Engineer: What is the target, and where does the binder sit?

Analyst: It is a lipocalin-like domain-containing protein from Flavobacteriaceae, possibly just one domain of it. The site is mostly strands and loops, with exposed hydrophobic side chains near several acidic ones. All structures and outcomes here come from a prediction model, so real binding may differ.

Engineer: The target sequence is MKKILLTSVLLTLLYTSGFSQTLNTETLCKKWYLEKYEVMWVDYEPEEKEKNDYMLLKSDMTYMGLDEGIKTAGKWTFNTEKNYFTMFNDKGEAINFFIDKLSMNKMVLNIDIKEMDGVDIHYTTKE

The starting binder, a nanobody, is QVQLVESGGGLVQAGGSLKVSCAASGRTSDIRTLAWFRQAPGKEREFVSGISRSGSTLYADSVKGRFTISRDNTKNTVSLQMDSLKPEDTAVYYCAAKPRRTEYTLDIGNDEYWGQGTQVTVSS

Predicted starting complex, target first:
Amino acid sequence: MKKILLTSVLLTLLYTSGFSQTLNTETLCKKWYLEKYEVMWVDYEPEEKEKNDYMLLKSDMTYMGLDEGIKTAGKWTFNTEKNYFTMFNDKGEAINFFIDKLSMNKMVLNIDIKEMDGVDIHYTTKE
Amino acid sequence: QVQLVESGGGLVQAGGSLKVSCAASGRTSDIRTLAWFRQAPGKEREFVSGISRSGSTLYADSVKGRFTISRDNTKNTVSLQMDSLKPEDTAVYYCAAKPRRTEYTLDIGNDEYWGQGTQVTVSS
């Protein structure tokens, strides 16, 4: 009886604790500051030229940002079924950002580019 | 959704060689990165080596030049060739995998998969 009750409570807590919020544009539409890179479980700090990098995803499906200190802007789209968003530059080139983790103040992405294979990019809303 | 099973552990003399392997099954097309970790008694689990889908590798300093990681994407296996083994290499060796997420998730506890481990014992 104790074991069954503990298991039932634990399953309920895990279910409610593991409930993910619906991934939607409201959750993503924030200013995300580059925090770090993670290469195969090993953390690396951003380079000096990247220390102020950010992306701002807007609800009108436009974005602004800094990429190595250079201002960027364009349109973005969101695929909820495959858990990625796409950013388009002013030349129409597209980059897919796959979402590995998302919370109210943290986002972890990987980019579908061979040069970024094995790299997770951590973003934060703080600062 | 991904199961990892290690094999090839055993007892070996110092200076010897051993190869451990990990077979992945399930949704293996989603695996981005495979790695080996190890845990010696009384110590924290530590990174040993990793390999990306494209074949890029990373090694802990303590194993560079002695260990070689390799990956076969058609068989969904990752292997660790361990040469010049030392008693300090004695540990349970774990296979780990990072998937690509294909469904919506927030604050999840299943963003990594782990095997149950294989014991490697290096006698002096």
């Amino acid at each position: 009886m104790k074991k069954i009750l503990l298991t039932s409570v634990l399953l309920t807590l895990l279910y409610t604790s593991g409930f993910s919020q619906t991934l939607n544009t409201e959750t993503l539409c924030k200013k995300w500051y580059l925090e770090k890179y993670e290469v195969m479980w090993v953390d690396y700090e951003p380079e000096e030229k990247e220390k102020n990098d950010y992306m701002l995803l807007k609800s009108d499906m436009t974005y602004m940002g800094l990429d190595e200190g250079i201002k960027t802007a364009g349109k973005w789209t969101f695929n909820t079924e495959k858990n990625y968003f796409t950013m388009f530059n002013d030349k129409g080139e597209a980059i897919n950002f796959f979402i590995d983790k998302l919370s109210m103040n943290k986002m972890v992405l990987n980019i579908d580019i061979k040069e970024m294979d094995g790299v997770d990019i951590h973003y934060t809303t703080k600062e | 959704q991904v199961q990892l099973v290690e094999s090839g552990g055993g007892l070996v003399q110092a200076g010897g060689s051993l190869k451990v392997s990990c077979a992945a099954s399930g949704r293996t097309s989603d695996i981005r990165t495979l790695a080996w970790f190890r845990q010696a008694p009384g110590k924290e689990r530590e990174f040993v080596s990793g390999i990306s889908r494209s074949g890029s590798t990373l090694y802990a300093d303590s194993v560079k030049g002695r260990f070689t990681i390799s990956r076969d994407n058609t068989k969904n296996t990752v292997s660790l060739q361990m040469d010049s083994l030392k008693p300090e290499d004695t540990a349970v060796y774990y296979c780990a995998a990072k998937p690509r997420r294909t469904e919506y998730t927030l604050d999840i506890g299943n963003d990594e998969y782990w095997g149950q481990g294989t014991q490697v014992t290096v006698s002096s």

How do they meet?

Analyst: Numbering runs sequentially along each chain, without an antibody scheme. The binder's Thr33, Ala35, Phe37 and Ala96 surround target Trp41. Its Arg32 and Lys98 form salt bridges with target Asp120, its CDR2 hydrogen-bonds to target Asp117, and its CDR3 reaches across target Phe98 and Leu102.

Engineer: The first round puts threonine in place of binder Ile51, in CDR2. What happens?

Analyst: It ranks about the same, so the baseline stays. Either side chain only grazes target Met40, which may explain why the added polarity matters little.

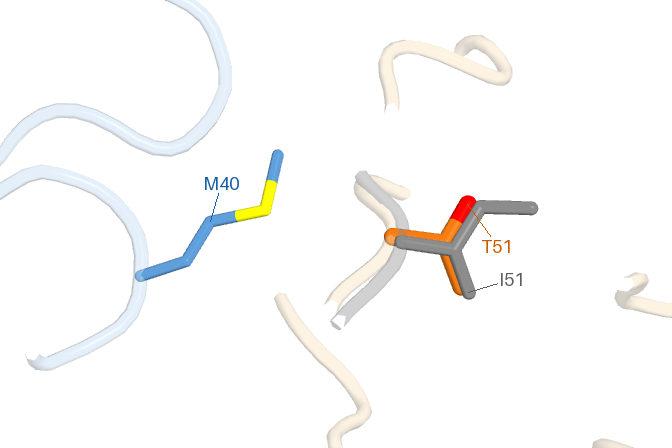
Threonine in place of Ile51 near target Met40, with the old side chain gray, the new one orange and target residues blue. In every panel, a dashed line is a polar contact in that particular model; the description keeps to bonds found in a majority of the models.

Engineer: What about lysine in place of Ser52 in CDR2, with methionine in place of Thr105 in CDR3?

Analyst: Predicted binding is far weaker, and both are dropped. Ser52 fits against target Asp117 and hydrogen-bonds to it, while Thr105 brushes target Asn83 and Leu102. The model cannot place the mutant reliably. Lysine may be too long for serine's spot despite its complementary charge, but the two mutations are not separated.

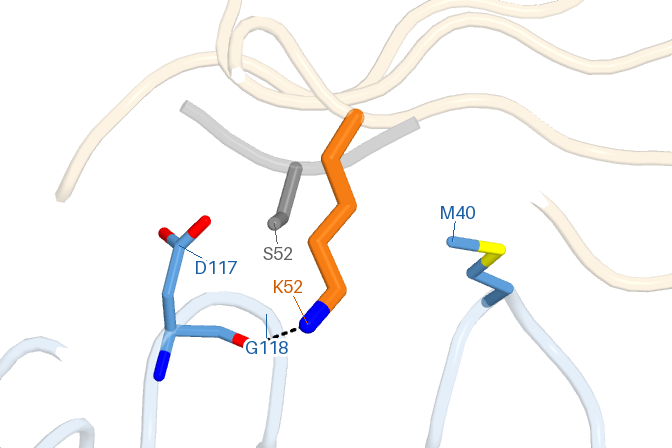
Lysine in place of Ser52, with target Met40, Asp117 and Gly118.

Engineer: And glycine in place of Tyr104 with valine in place of Leu106, both in CDR3?

Analyst: The ranking is essentially unchanged, and neither is kept. Tyr104 only skims the target here, whereas the glycine backbone hydrogen-bonds to target Glu81 and Asn83. The shorter valine loses leucine's contact with target Leu102, while binder Arg100 gains a salt bridge to target Asp112. Gains and losses may cancel.

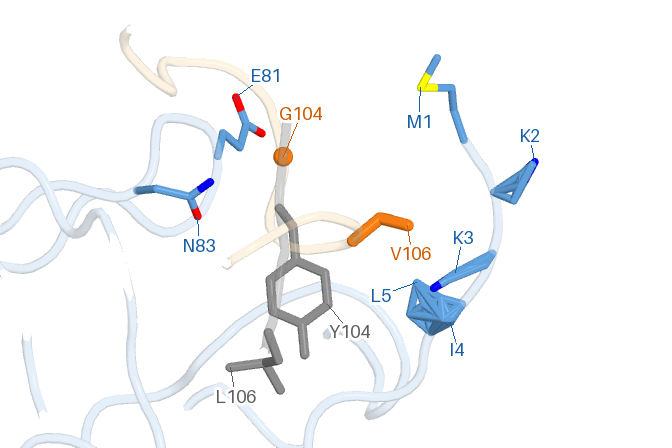
Glycine in place of Tyr104 and valine in place of Leu106, with the old binder overlaid on the new pose and target Met1 to Leu5, Glu81 and Asn83 drawn.

Engineer: How does isoleucine in place of Thr33, in CDR1, fare?

Analyst: It ranks better and becomes the baseline. Isoleucine keeps threonine's contacts with target Met40 and Trp41 and also reaches target Gly118. Trading a hydroxyl for more hydrocarbon probably suits this greasy patch.

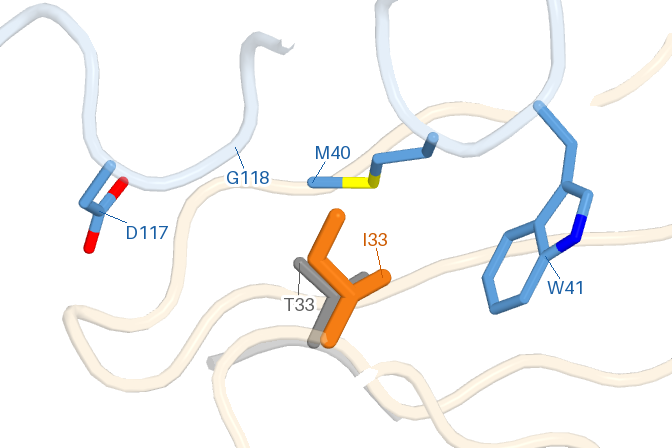
Isoleucine in place of Thr33, with target Met40, Trp41, Asp117 and Gly118.

Engineer: Next comes valine in place of Ile51, with proline in place of Ile108 in CDR3.

Analyst: The pair is superior by the score, and both carry forward. Position 51 still only grazes target Met40, but proline rests against target Lys101, which isoleucine hardly reaches. Binder Arg32 and Ser54 gain hydrogen bonds to the backbone of target Asp117 and Lys114, respectively. Proline may steady the loop, though neither mutation can take the credit alone.

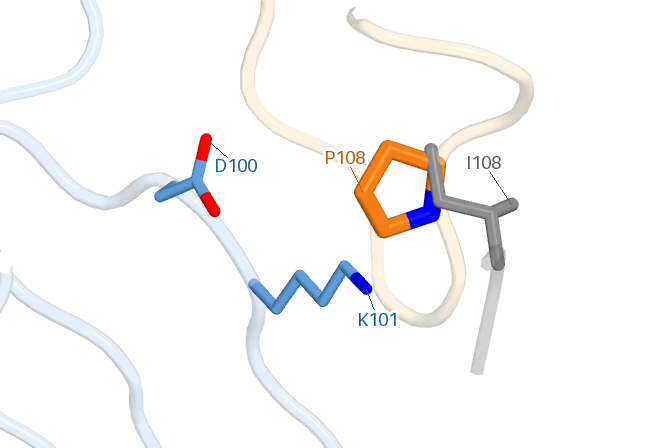
Proline in place of Ile108, with target Asp100 and Lys101.

Engineer: What does glutamine in place of Glu103, in CDR3, do?

Analyst: It ranks level with the baseline and is left out. Both residues hydrogen-bond to target Asn83 through their backbone, so the side chain's charge seems unimportant.

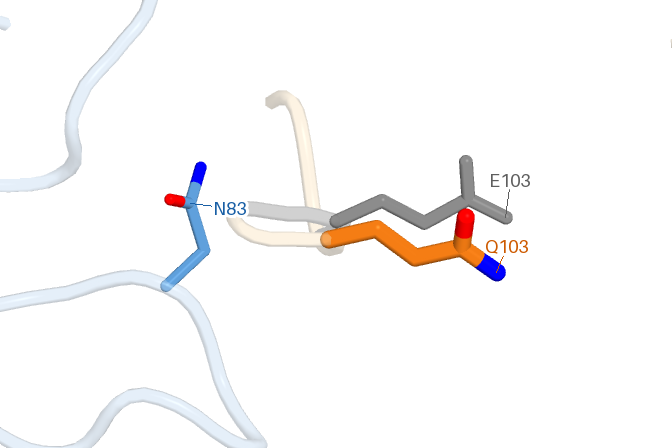
Glutamine in place of Glu103, with target Asn83.

Engineer: And valine in place of Ala96, at the base of CDR3?

Analyst: By the model it is about as likely to bind, so alanine stays. Both lie against target Trp41. Binder Phe47 now touches that ring too, but binder Leu106 and Pro108 lose contact with target Thr27 and Lys101, respectively. The extra bulk appears to fit without a net benefit.

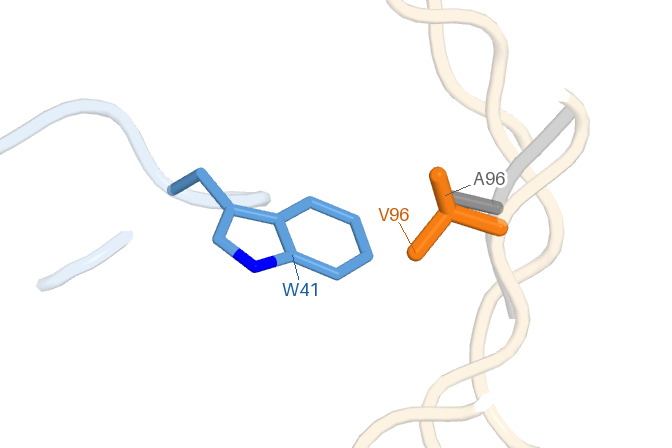
Valine in place of Ala96, with target Trp41.

Engineer: What about proline in place of Arg100 and isoleucine in place of Tyr104, both in CDR3?

Analyst: That ranks worse and is discarded. In this baseline, Arg100 lies against target Phe98 and forms a salt bridge with target Asp112, while proline makes no lasting contact. Tyr104 now hydrogen-bonds to target Asn24 and Asn83 and nestles among target Phe78, Ile99 and Leu102. Isoleucine keeps some packing but loses those bonds. Either mutation could contribute to the decline.

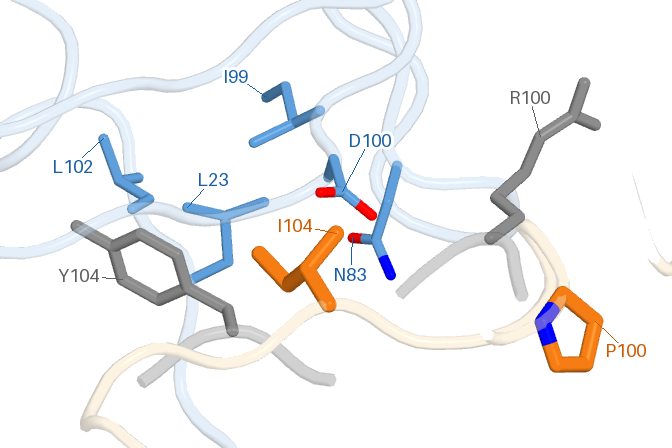
Proline in place of Arg100 and isoleucine in place of Tyr104, with the old binder overlaid on the new pose and target Leu23, Asn83, Ile99, Asp100 and Leu102 drawn.

Engineer: How about asparagine in place of Arg101, in CDR3, with glycine in place of Tyr104?

Analyst: Predicted binding is about the same, and the baseline holds. Like arginine, asparagine hydrogen-bonds to target Asn83 and the backbone of target Asp100. Glycine gives up the tyrosine's packing, but binder Leu106 moves against target Asn83 and Ile99, perhaps compensating.

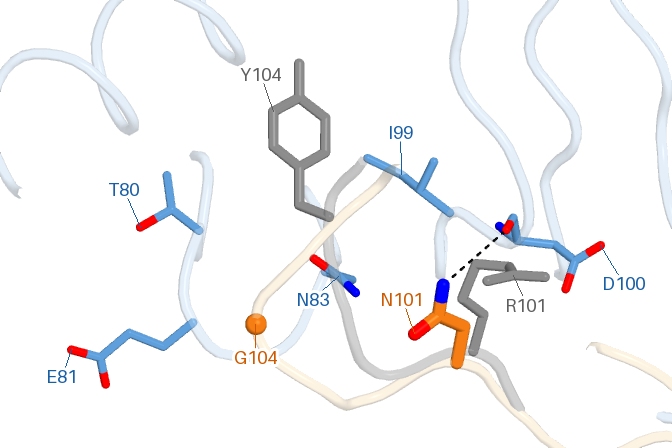
Asparagine in place of Arg101 and glycine in place of Tyr104, with the old binder overlaid on the new pose and target Thr80, Glu81, Asn83, Ile99 and Asp100 drawn.

Engineer: What happens with methionine in place of Arg53, in CDR2?

Analyst: The ranking hardly moves, so arginine remains. Both residues merely brush target Asp117, suggesting that this positive charge does little despite the nearby acid.

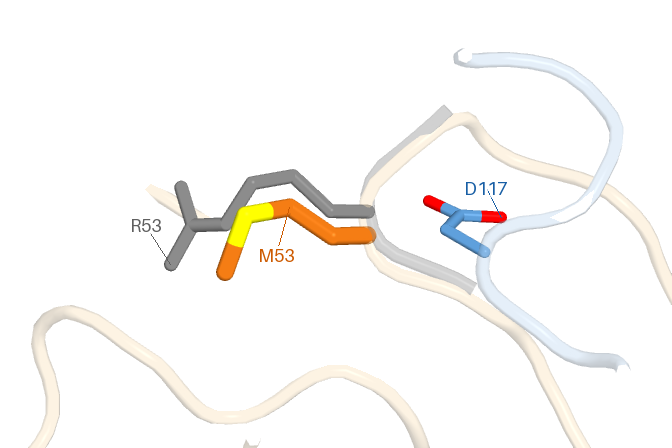
Methionine in place of Arg53, with target Asp117.

Engineer: And serine in place of binder Asn110, with asparagine in place of binder Asp111, in CDR3?

Analyst: This design is more likely to bind, by the model, and becomes the baseline. Position 110 has no lasting contact either way. Asp111 has none either, but the new asparagine hydrogen-bonds to target Asp100. Replacing a negative charge with a hydrogen-bond donor beside an acid plausibly helps, though the serine's share is unknown. Binder Arg32 also shifts its hydrogen bond from the backbone of target Asp117 to that of Val119.

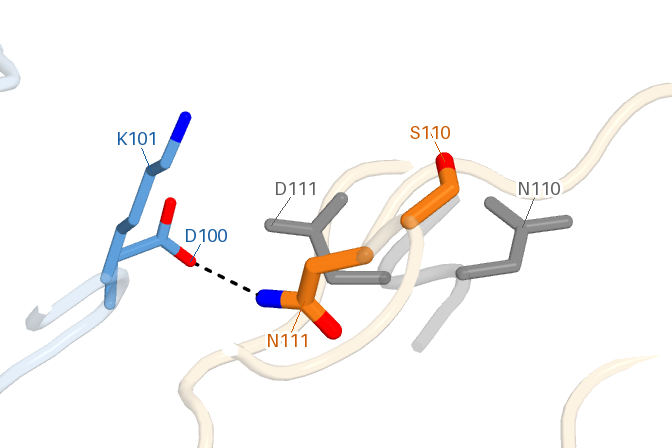
Serine in place of Asn110 and asparagine in place of Asp111, with target Asp100 and Lys101.

Engineer: On this baseline, what do asparagine in place of Arg101 and glycine in place of Tyr104 do?

Analyst: They again rank about the same and are not adopted. Asparagine preserves arginine's hydrogen bonds to target Asn83 and Asp100. Glycine loses tyrosine's packing against target Phe78 and Leu102 but hydrogen-bonds to Asn83 through its backbone. Binder Leu106 again gains contacts, so the loop seems able to rearrange.

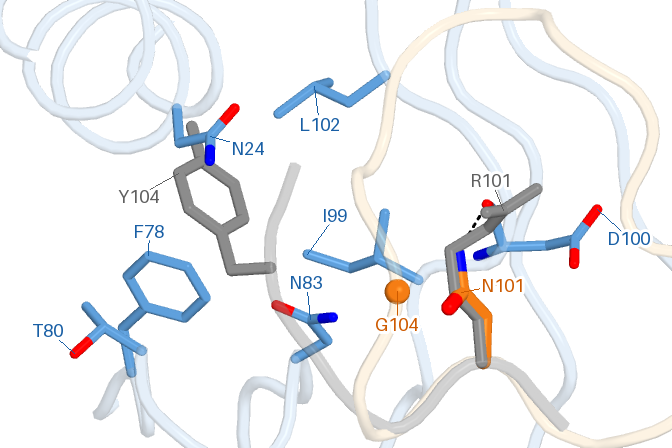
Asparagine in place of Arg101 and glycine in place of Tyr104, with target Phe78, Asn83, Ile99, Asp100 and Leu102.

Engineer: What about asparagine in place of Arg32 and leucine in place of Ile33, in CDR1?

Analyst: They are far inferior by the score, and neither is kept. Arg32 lies against target Asn110, hydrogen-bonds to the backbone of target Val119 and forms a salt bridge with target Asp120. Asparagine loses all that and only skims target Asp117, on which CDR2 also loosens its hold. Leucine keeps isoleucine's contacts, so losing arginine is the likelier cause, though it is not isolated.

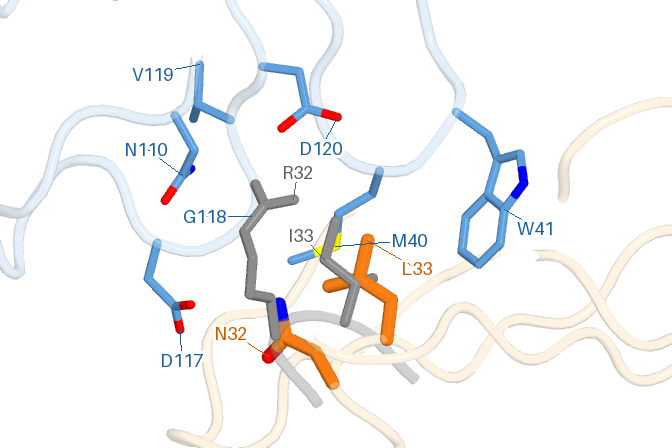
Asparagine in place of Arg32 and leucine in place of Ile33, with target Met40, Trp41, Asn110, Asp117, Val119 and Asp120.

Engineer: And glutamine in place of Arg100, with serine in place of Thr105?

Analyst: Predicted binding is comparable, so the baseline stands. Glutamine loses the salt bridge to target Asp112, yet still lies against target Phe98 and hydrogen-bonds to target Asn110. Serine just brushes target Leu102, where threonine has no lasting contact. That salt bridge appears dispensable.

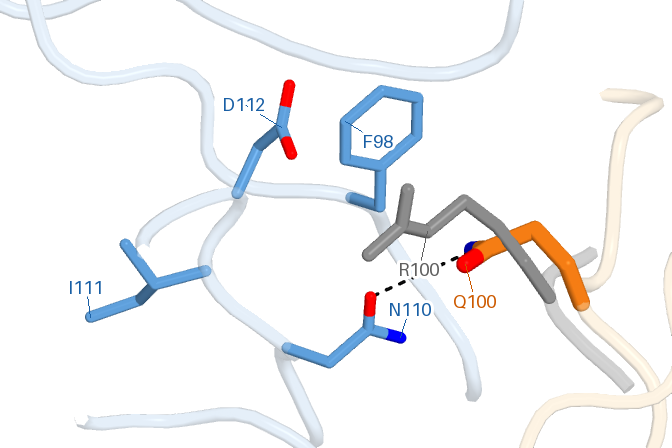
Glutamine in place of Arg100, with target Phe98, Asn110, Ile111 and Asp112.

Engineer: What does alanine in place of Arg100 do?

Analyst: It ranks worse, so arginine stays. Alanine loses the contacts with target Phe98, Asn110 and Asp112, and neighboring binder Arg101 loses its hydrogen bonds. Taken with the glutamine and proline rounds, this suggests that position 100 needs reach and a polar tip more than charge.

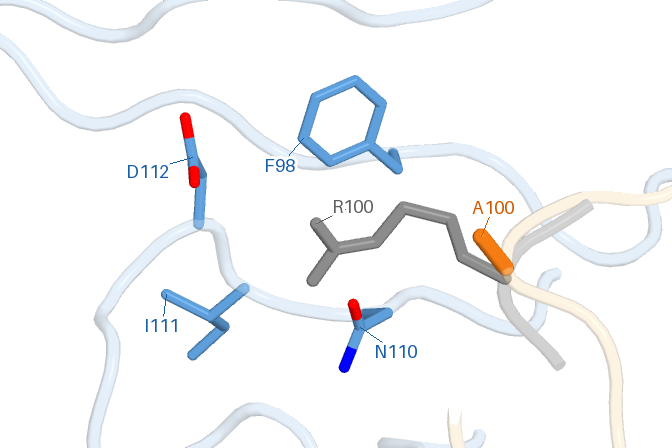
Alanine in place of Arg100, with target Phe98, Asn110, Ile111 and Asp112.

Engineer: Which design is best overall?

Analyst: The one carrying Ile33, Val51, Pro108, Ser110 and Asn111. It ranks far better than the start, and its predicted interface is confident. Its sequence is QVQLVESGGGLVQAGGSLKVSCAASGRTSDIRILAWFRQAPGKEREFVSGVSRSGSTLYADSVKGRFTISRDNTKNTVSLQMDSLKPEDTAVYYCAAKPRRTEYTLDPGSNEYWGQGTQVTVSS

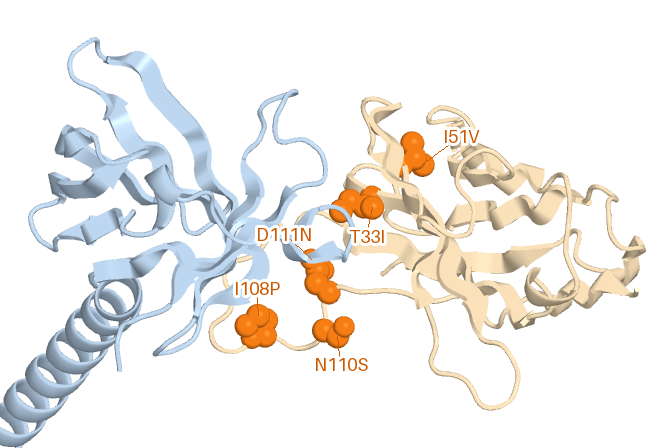
The final complex, with the target pale blue, the binder pale orange and side chains that differ from the start as orange spheres.

Engineer: So what does this target want from a binder?

Analyst: The predictions favor hydrophobic cover for target Met40, Trp41 and Val42, from binder Ile33, Ala35, Phe37, Phe47, Leu58 and Ala96. For the target's acids, they favor binder Arg32 and Lys98 at Asp120, small hydroxyl side chains at binder positions 52 and 54 beside Asp117, and a neutral donor at binder position 111 facing Asp100. Binder position 100 does best with a long, polar side chain reaching target Phe98 and Asn110. Binder positions 51, 53, 101, 103 and 104 tolerate some change.

The predictions argue against alanine at binder position 100. Less certainly, since these mutations come in pairs, they argue against proline there, shortening Arg32 or putting a long side chain at position 52.